Researcher: The target is a bacterial methionine aminopeptidase: MIRLRSRREIDIIRRGGRIVAEAIQLVENLKLVGMTTAELDAQVEEFILKKGGKPAFKGYRGFPNCCCISLNEQLVHGIPSGRVILDGDIVSVDVGVELDNYFSDAATTVPAGSVGKEAKKLLRVTRESLRKVIDILKPGVKLSEIGRTIQGYVESNGFSVVRQFVGHGIGRKLWEEPQVPNFWDDGESTPADRRLAGGTVVAIEPMVNVGGYRVKTLSDKWTVVTCDGKLCAHVEHTLAITDSGADVLTVLE

The starting design is an 86-residue minibinder: DEEDFEKFKNFVRRAYKKAWEFYENGEDEEEFRELFEKALEEYLKVKKNGTPKQAEKAYDALNRLLYFVAFVFGDPFDDVDDFLKQ

Co-folded model of the target and the binder:
């Protein structure tokens, strides 16, 4: 069942979403080159705790840390470690916050130092794909419209959209109905093409590969990498669908 | 082979529905696992007898379902190929 949220519930999610947005801003303002991913994770965790939030990913299904931090060919669910962030890396950071029994979730991918043309294009295209979806969200929007918007833009730029992982409903649980694919294949391999009513809260999270769309999970059972070893990027917002369009809950304002 | 692909899609959709019901309400895990096994059986038929495009779509759909199973039940599956080796 897709849960519809009241304005009061959305305002609670927004408060946690502001903490998420501030944590992402912290990441975007840090000098990442030379830090380990464990050091970055610790700084984000400390920030969330000081703001009165609870790191939503820590302990979730056994995940050991506050953030997922994924470098270069690592798409999602990278485990913070002694790995040093190097000049030329692209760094994806996914942050979840629980506040007052509600969840908010967002992610950014940022360059560390100087990155090449392909990485710059990948980051721009990935961010733009999410902005384009935000622009079309309204009551009655179909999952197919969301997936086609992301896929169409990404593929027109010569990249691919990951099919194995999808966006999701979010509210009182980190994962709720519906699944929100970043692609659409006319329902041949996806769930039913549901319409999203006003009051629906979803995490929409484009996952974009430079090469082919296929990914695989490493032996640590968490870290997901591109099968071809080429670069990938991940961005995400938690969004409410309202009569006036998308309400982005994981923003500073 | 067209019939096999339609059966595959039907079992996948029903498996998702039961997996969500288990995740939300703690309902019968066994029915989900039965539907997943039927989807796998139809996948193998699609792989053997379907078009390359149908086989590709069936692989991707089953792989996505495996990830959801790992999430819902805490059972680690790497992908369809690794699952089939068991």
């Amino acid at each position: 069942m897709i849960r519809l949220r009241s304005r009061r519930e959305i305002d609670i999610i927004r408060r946690g979403g502001r903490i998420v947005a501030e944590a992402i801003q912290l990441v975007e303002n840090l000098k990442l080159v030379g830090m380990t991913t464990a050091e970055l994770d610790a700084q984000v965790e400390e920030f969330i705790l000081k703001k009165g939030g609870k790191p939503a990913f820590k302990g979730y299904r056994g995940f050991p840390n506050c953030c997922c931090i994924s470098l270069n060919e690592q798409l999602v669910h990278g485990i913070p470690s002694g790995r040093v962030i190097l000049d030329g890396d692209i760094v994806s950071v996914d942050v979840g916050v629980e506040l007052d029994n509600y969840f908010s979730d967002a992610a950014t991918t940022v360059p560390a130092g100087s990155v090449g043309k392909e990485a710059k294009k990948l980051l721009r295209v990935t961010r733009e794909s999410l902005r384009k979806v935000i622009d079309i969200l309204k009551p009655g929007v179909k999952l197919s419209e969301i997936g086609r918007t992301i896929q169409g833009y990404v593929e027109s730029n010569g990249f691919s959209v990951v099919r194995q992982f999808v966006g999701h409903g979010i509210g009182r649980k980190l994962w709720e109905e519906p699944q929100v694919p970043n692609f659409w294949d006319d329902g041949e391999s996806t769930p039913a093409d549901r319409r999203l009513a006003g009051g629906t809260v979803v995490a929409i999270e484009p996952m974009v590969n430079v090469g082919g769309y296929r990914v695989k999970t490493l032996s640590d059972k968490w870290t997901v990498v591109t099968c071809d070893g080429k670069l990938c990027a991940h961005v995400e917002h938690t969004l409410a669908i309202t009569d006036s369009g998308a309400d982005v809950l994981t923003v500073l304002e | 082979d067209e019939e096999d692909f339609e059966k595959f899609k039907n079992f996948v959709r029903r498996a998702y529905k039961k997996a969500w019901e288990f995740y939300e309400n703690g309902e019968d895990e066994e029915e989900f696992r039965e539907l997943f096994e039927k989807a796998l059986e139809e996948y193998l038929k699609v792989k053997k007898n379907g078009t390359p495009k149908q086989a590709e779509k069936a692989y991707d759909a089953l792989n996505r379902l495996l990830y959801f199973v790992a999430f819902v039940f805490g059972d680690p599956f790497d992908d369809v190929d690794d699952f089939l080796k068991q």

Where do they meet?

Modeller: Mostly on target loops. Binder helix 1 lies along the target's K173 to Q179 and reaches E188, while helix 3 runs past Y213, R214, R163 to F165, and Y60. All structures and outcomes here are computed, with no experiment behind them.

Researcher: For the first step, should D78→E be avoided?

Modeller: Not necessarily; it is predicted to be neutral. The binder's D78, in helix 4, forms a salt bridge with target K221, whereas the longer glutamate finds no steady partner. That bridge seems dispensable. The starting design remains the baseline.

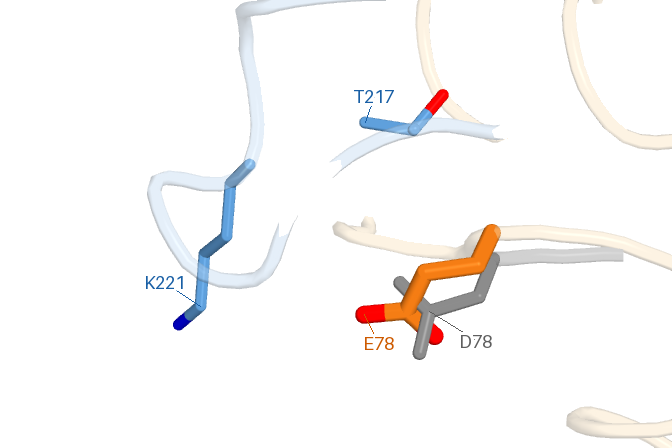
D78→E near target T217 and K221, with the old side chain gray, the new one orange and target residues blue. Throughout, dashed lines are the polar contacts of just the one model drawn; the text counts only contacts that most of the models share.

Researcher: Is the A61→S variant worse than the baseline?

Modeller: No, it is predicted to be equivalent. In helix 3, alanine and serine both rest against target S189, so an added hydroxyl appears to fit without helping. The baseline stays.

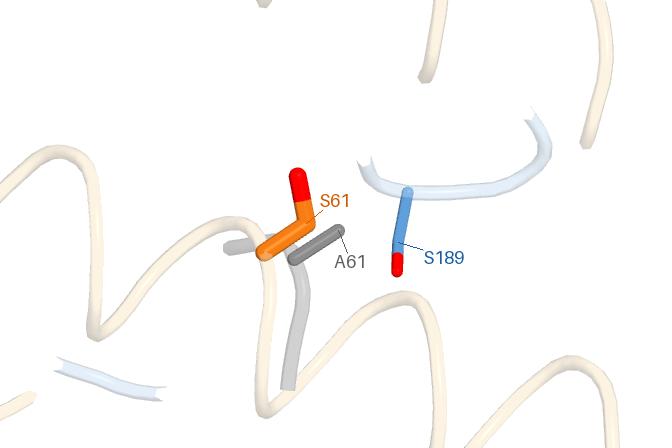
A61→S beside target S189.

Researcher: What would you expect from D60→A + D78→V?

Modeller: Weaker binding, likely, so neither is kept. The binder's D60, in helix 3, hydrogen-bonds to target Y213 and pairs with R214; alanine gives up both and leans on R163. Valine at 78 only grazes target K221. Since losing that bridge was harmless earlier, I suspect D60→A, though it isn't isolated.

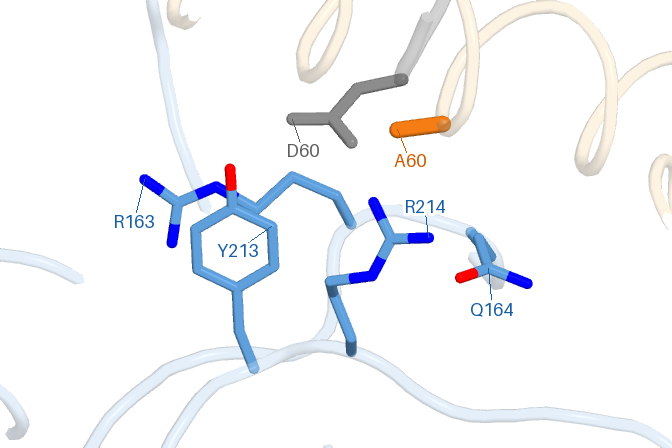
D60→A among target R163, Q164, Y213 and R214.

Researcher: Does K9→R + A61→L outperform the baseline?

Modeller: No, it underperforms in the prediction and is dropped. The binder's K9, in helix 1, lies against target E188, while arginine only skims G187 and E188. Leucine still meets target S189, but binder R64 loses target F183. Either edit could be responsible.

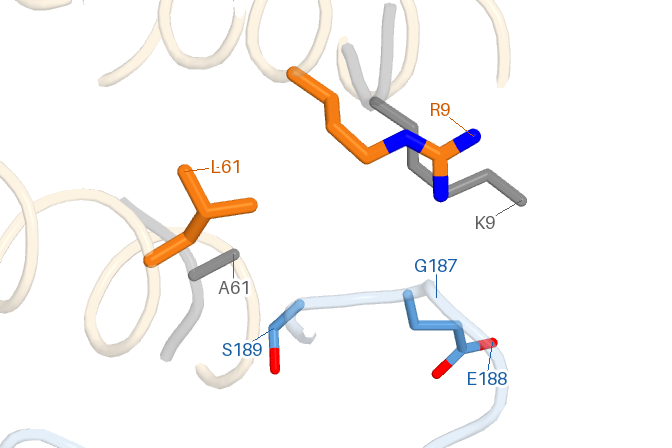
K9→R + A61→L near target G187, E188 and S189.

Researcher: Should W20→N be avoided?

Modeller: Yes, predicted binding drops sharply. The binder's W20, in helix 1, spreads across target W175, E176 and E177, and asparagine reaches only E177. A small polar group probably cannot replace that broad ring. W20 stays.

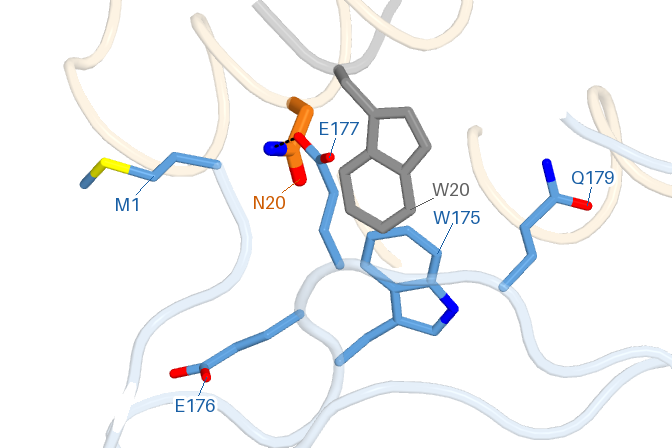
W20→N near target W175, E176, E177 and Q179.

Researcher: Is R64→M worse than the baseline?

Modeller: No, it is predicted to be better, and it becomes the baseline. The binder's R64, in helix 3, hydrogen-bonds to target S189 and the R163 backbone. Methionine gives up those bonds but fits against target R163, Q164, F183 and S189. A flexible, uncharged chain may suit a spot flanked by an aromatic ring and another arginine. Binder K57 also gains a salt bridge to target D185, and binder F77 meets target W222.

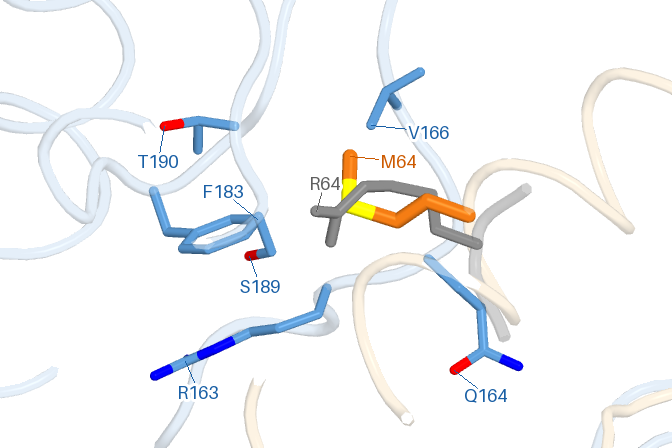
R64→M among target R163, Q164, V166, F183 and S189.

Researcher: What would you expect from Y67→Q in the next step?

Modeller: Expect weaker binding, so it isn't kept. In this baseline, the binder's Y67 in helix 3 hydrogen-bonds to target H77 and nestles among H77, F165 and W175. Glutamine touches only Q164 and F165, and the new contacts with target D185 and W222 vanish. This aromatic cluster seems to prefer a ring.

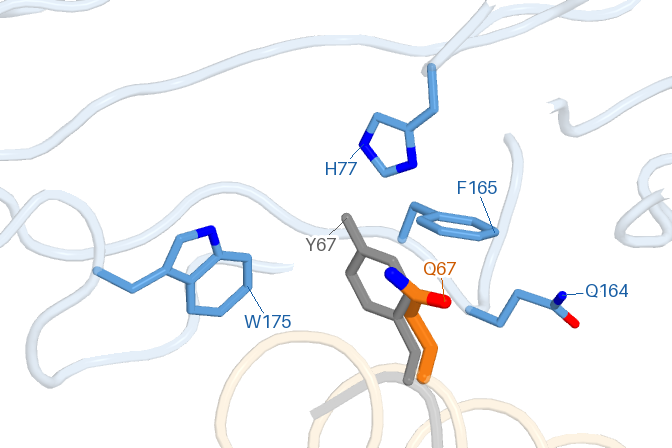
Y67→Q near target H77, Q164, F165 and W175.

Researcher: Is it correct that Y23→I outperforms the baseline?

Modeller: No, predicted performance is on par. In helix 1, isoleucine keeps the backbone hydrogen bond to target K173, but loses tyrosine's packing against K173 and W175 and its bond to the W175 backbone. This ring apparently matters little, and the baseline is unchanged.

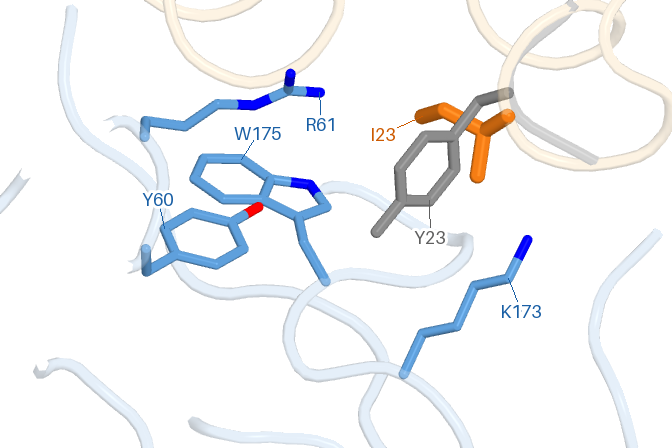
Y23→I near target K173 and W175.

Researcher: Should A61→V be avoided?

Modeller: Yes, modelled binding falls, so alanine stays. Valine touches target S189 just as alanine does, so the contacts don't explain it. With serine tolerated, space may be tight; valine is also less suited to a helix.

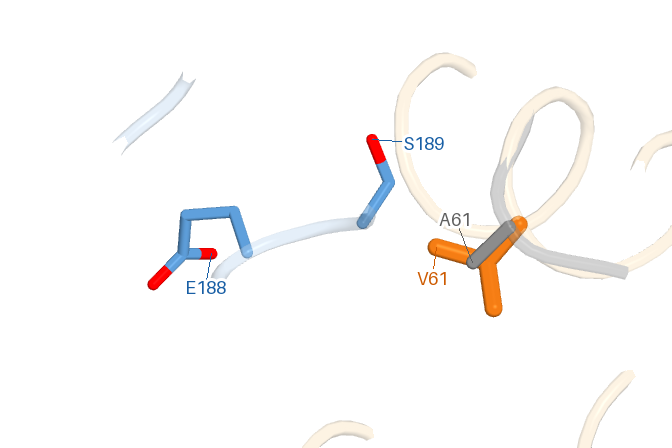
A61→V beside target E188 and S189.

Researcher: Is W20→N worse on the baseline that carries M64?

Modeller: Yes, it is predicted to be far worse and is again discarded. Asparagine only brushes target W175 and E177, where tryptophan covers both, along with E176. The gain at 64 evidently doesn't make up for that lost surface.

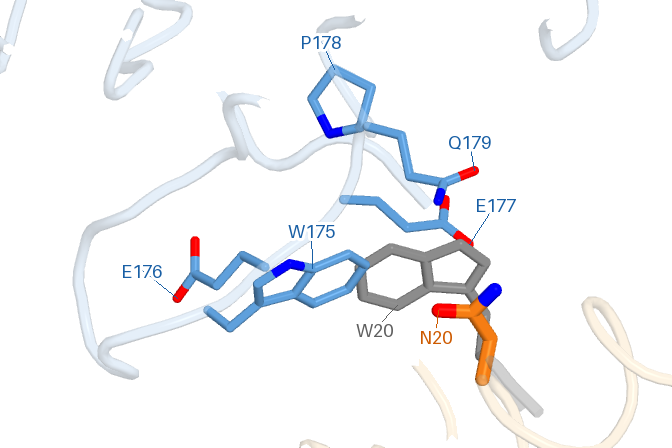
W20→N facing target W175 to Q179.

Researcher: What would you expect from A61→L + F73→M?

Modeller: Probably weaker binding, and the baseline stands. Leucine still meets target S189, and at 73, in helix 3, either side chain only grazes target R61. Binder F71 shifts from target Y60 and W175 to F165 and W222. The result fits crowding at 61, but F73→M may contribute.

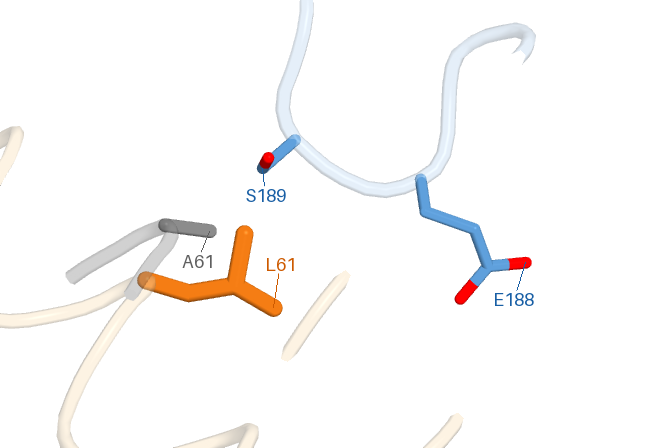
A61→L beside target E188 and S189.

Researcher: Does K9→H outperform the baseline?

Modeller: No, it is predicted to underperform, so lysine stays. Histidine keeps the contact with target E188 and adds a hydrogen bond to its backbone, but binder K57 loses its bridge to target D185. This acidic loop may favor lysine's charge and flexibility over an extra bond.

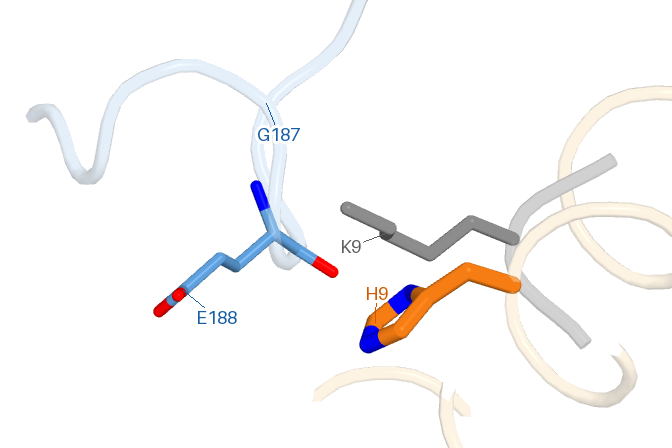
K9→H near target G187 and E188.

Researcher: Should F73→Q be avoided?

Modeller: Yes, computed binding weakens, and it is dropped. Phenylalanine has only a faint contact with target R61, and glutamine has no steady one. Yet binder Y23, E24 and K57 lose their bonds to target K173, R3 and D185, respectively. F73 may support the binder's own fold or positioning.

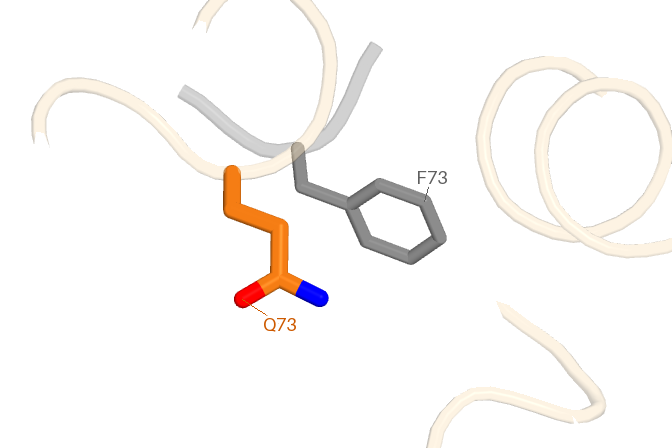
F73→Q, with no target residue close enough to draw.

Researcher: Is F71→M worse than the baseline?

Modeller: No, it is predicted to be better and becomes the new baseline. In helix 3, methionine preserves phenylalanine's contacts with target Y60 and W175 and its backbone hydrogen bond to target R61, and adds a backbone bond to Y60. Binder V72 now reaches target W175, while binder F68 leaves it. A flexible chain may settle between the target's rings more easily.

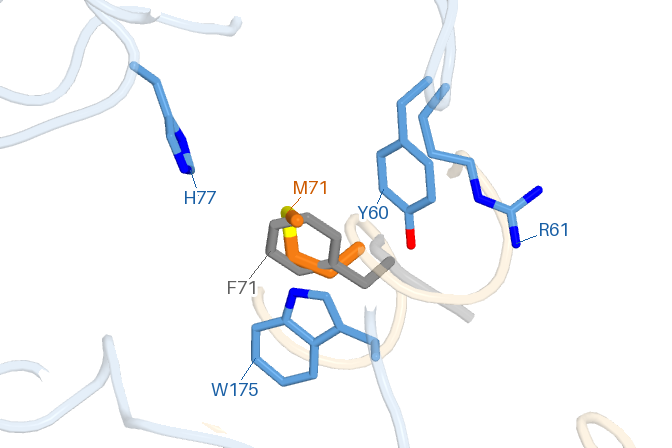
F71→M among target Y60, R61, H77 and W175.

Researcher: What would you expect from N63→G + F77→L?

Modeller: Stronger binding, probably, and both carry forward. The binder's N63, in helix 3, rests on target Q164, which glycine hardly reaches. In helix 4, leucine keeps phenylalanine's packing against target T217 and W222, but loses H77, K221 and a backbone bond to T217. Meanwhile binder Y59 gains a backbone bond to target Q164, M64 reaches target V166, and M71 meets target H77 while losing its bond to R61. Smaller side chains may let helix 3 seat better, though neither edit can be credited alone.

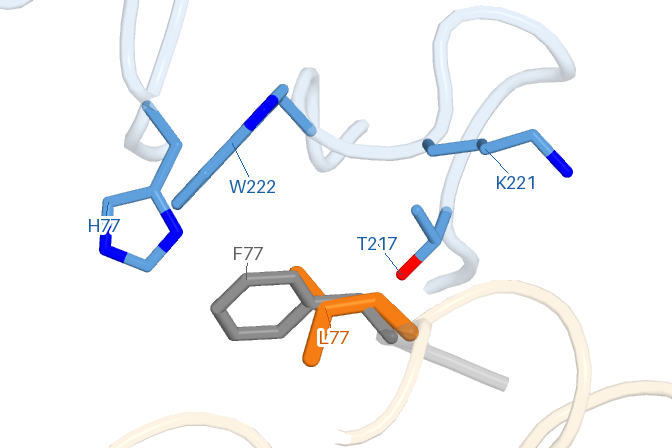
F77→L near target H77, T217, K221 and W222.

Researcher: Which design is best overall?

Modeller: The one carrying N63→G + R64→M + F71→M + F77→L. It is predicted to bind far better than the start, with a confidently modelled interface.

Its sequence is: DEEDFEKFKNFVRRAYKKAWEFYENGEDEEEFRELFEKALEEYLKVKKNGTPKQAEKAYDALGMLLYFVAMVFGDPLDDVDDFLKQ

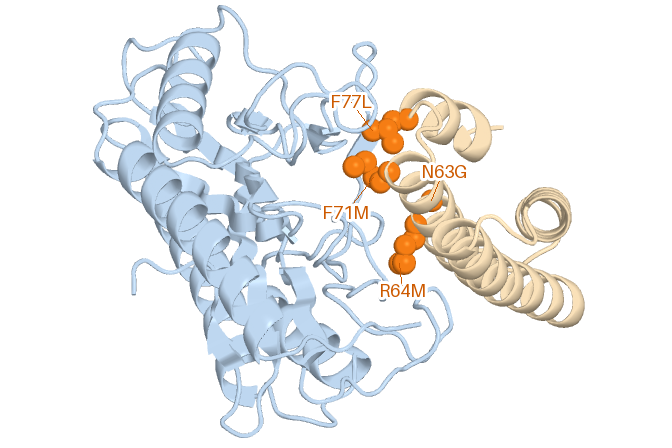
The final complex, with the target pale blue, the binder pale orange and side chains that differ from the start as orange spheres.

Researcher: So what does this target want from a binder?

Modeller: The predictions favor tryptophan at binder position 20, covering target E176 and E177, and tyrosine at 67, against target F165. They favor flexible, nonpolar methionines at 64, beside target F183, and at 71, beside target W175. Lysine suits 9, by target E188, and aspartate probably suits 60, facing target Y213 and R214. Glycine at 63 and leucine at 77 are favored as a pair.

Positions 23 and 78 tolerate the replacements tried. The predictions argue against anything bulkier than serine at 61, and against trading the rings at 20, 67 or 73 for polar amides, even though F73 lies almost clear of the target.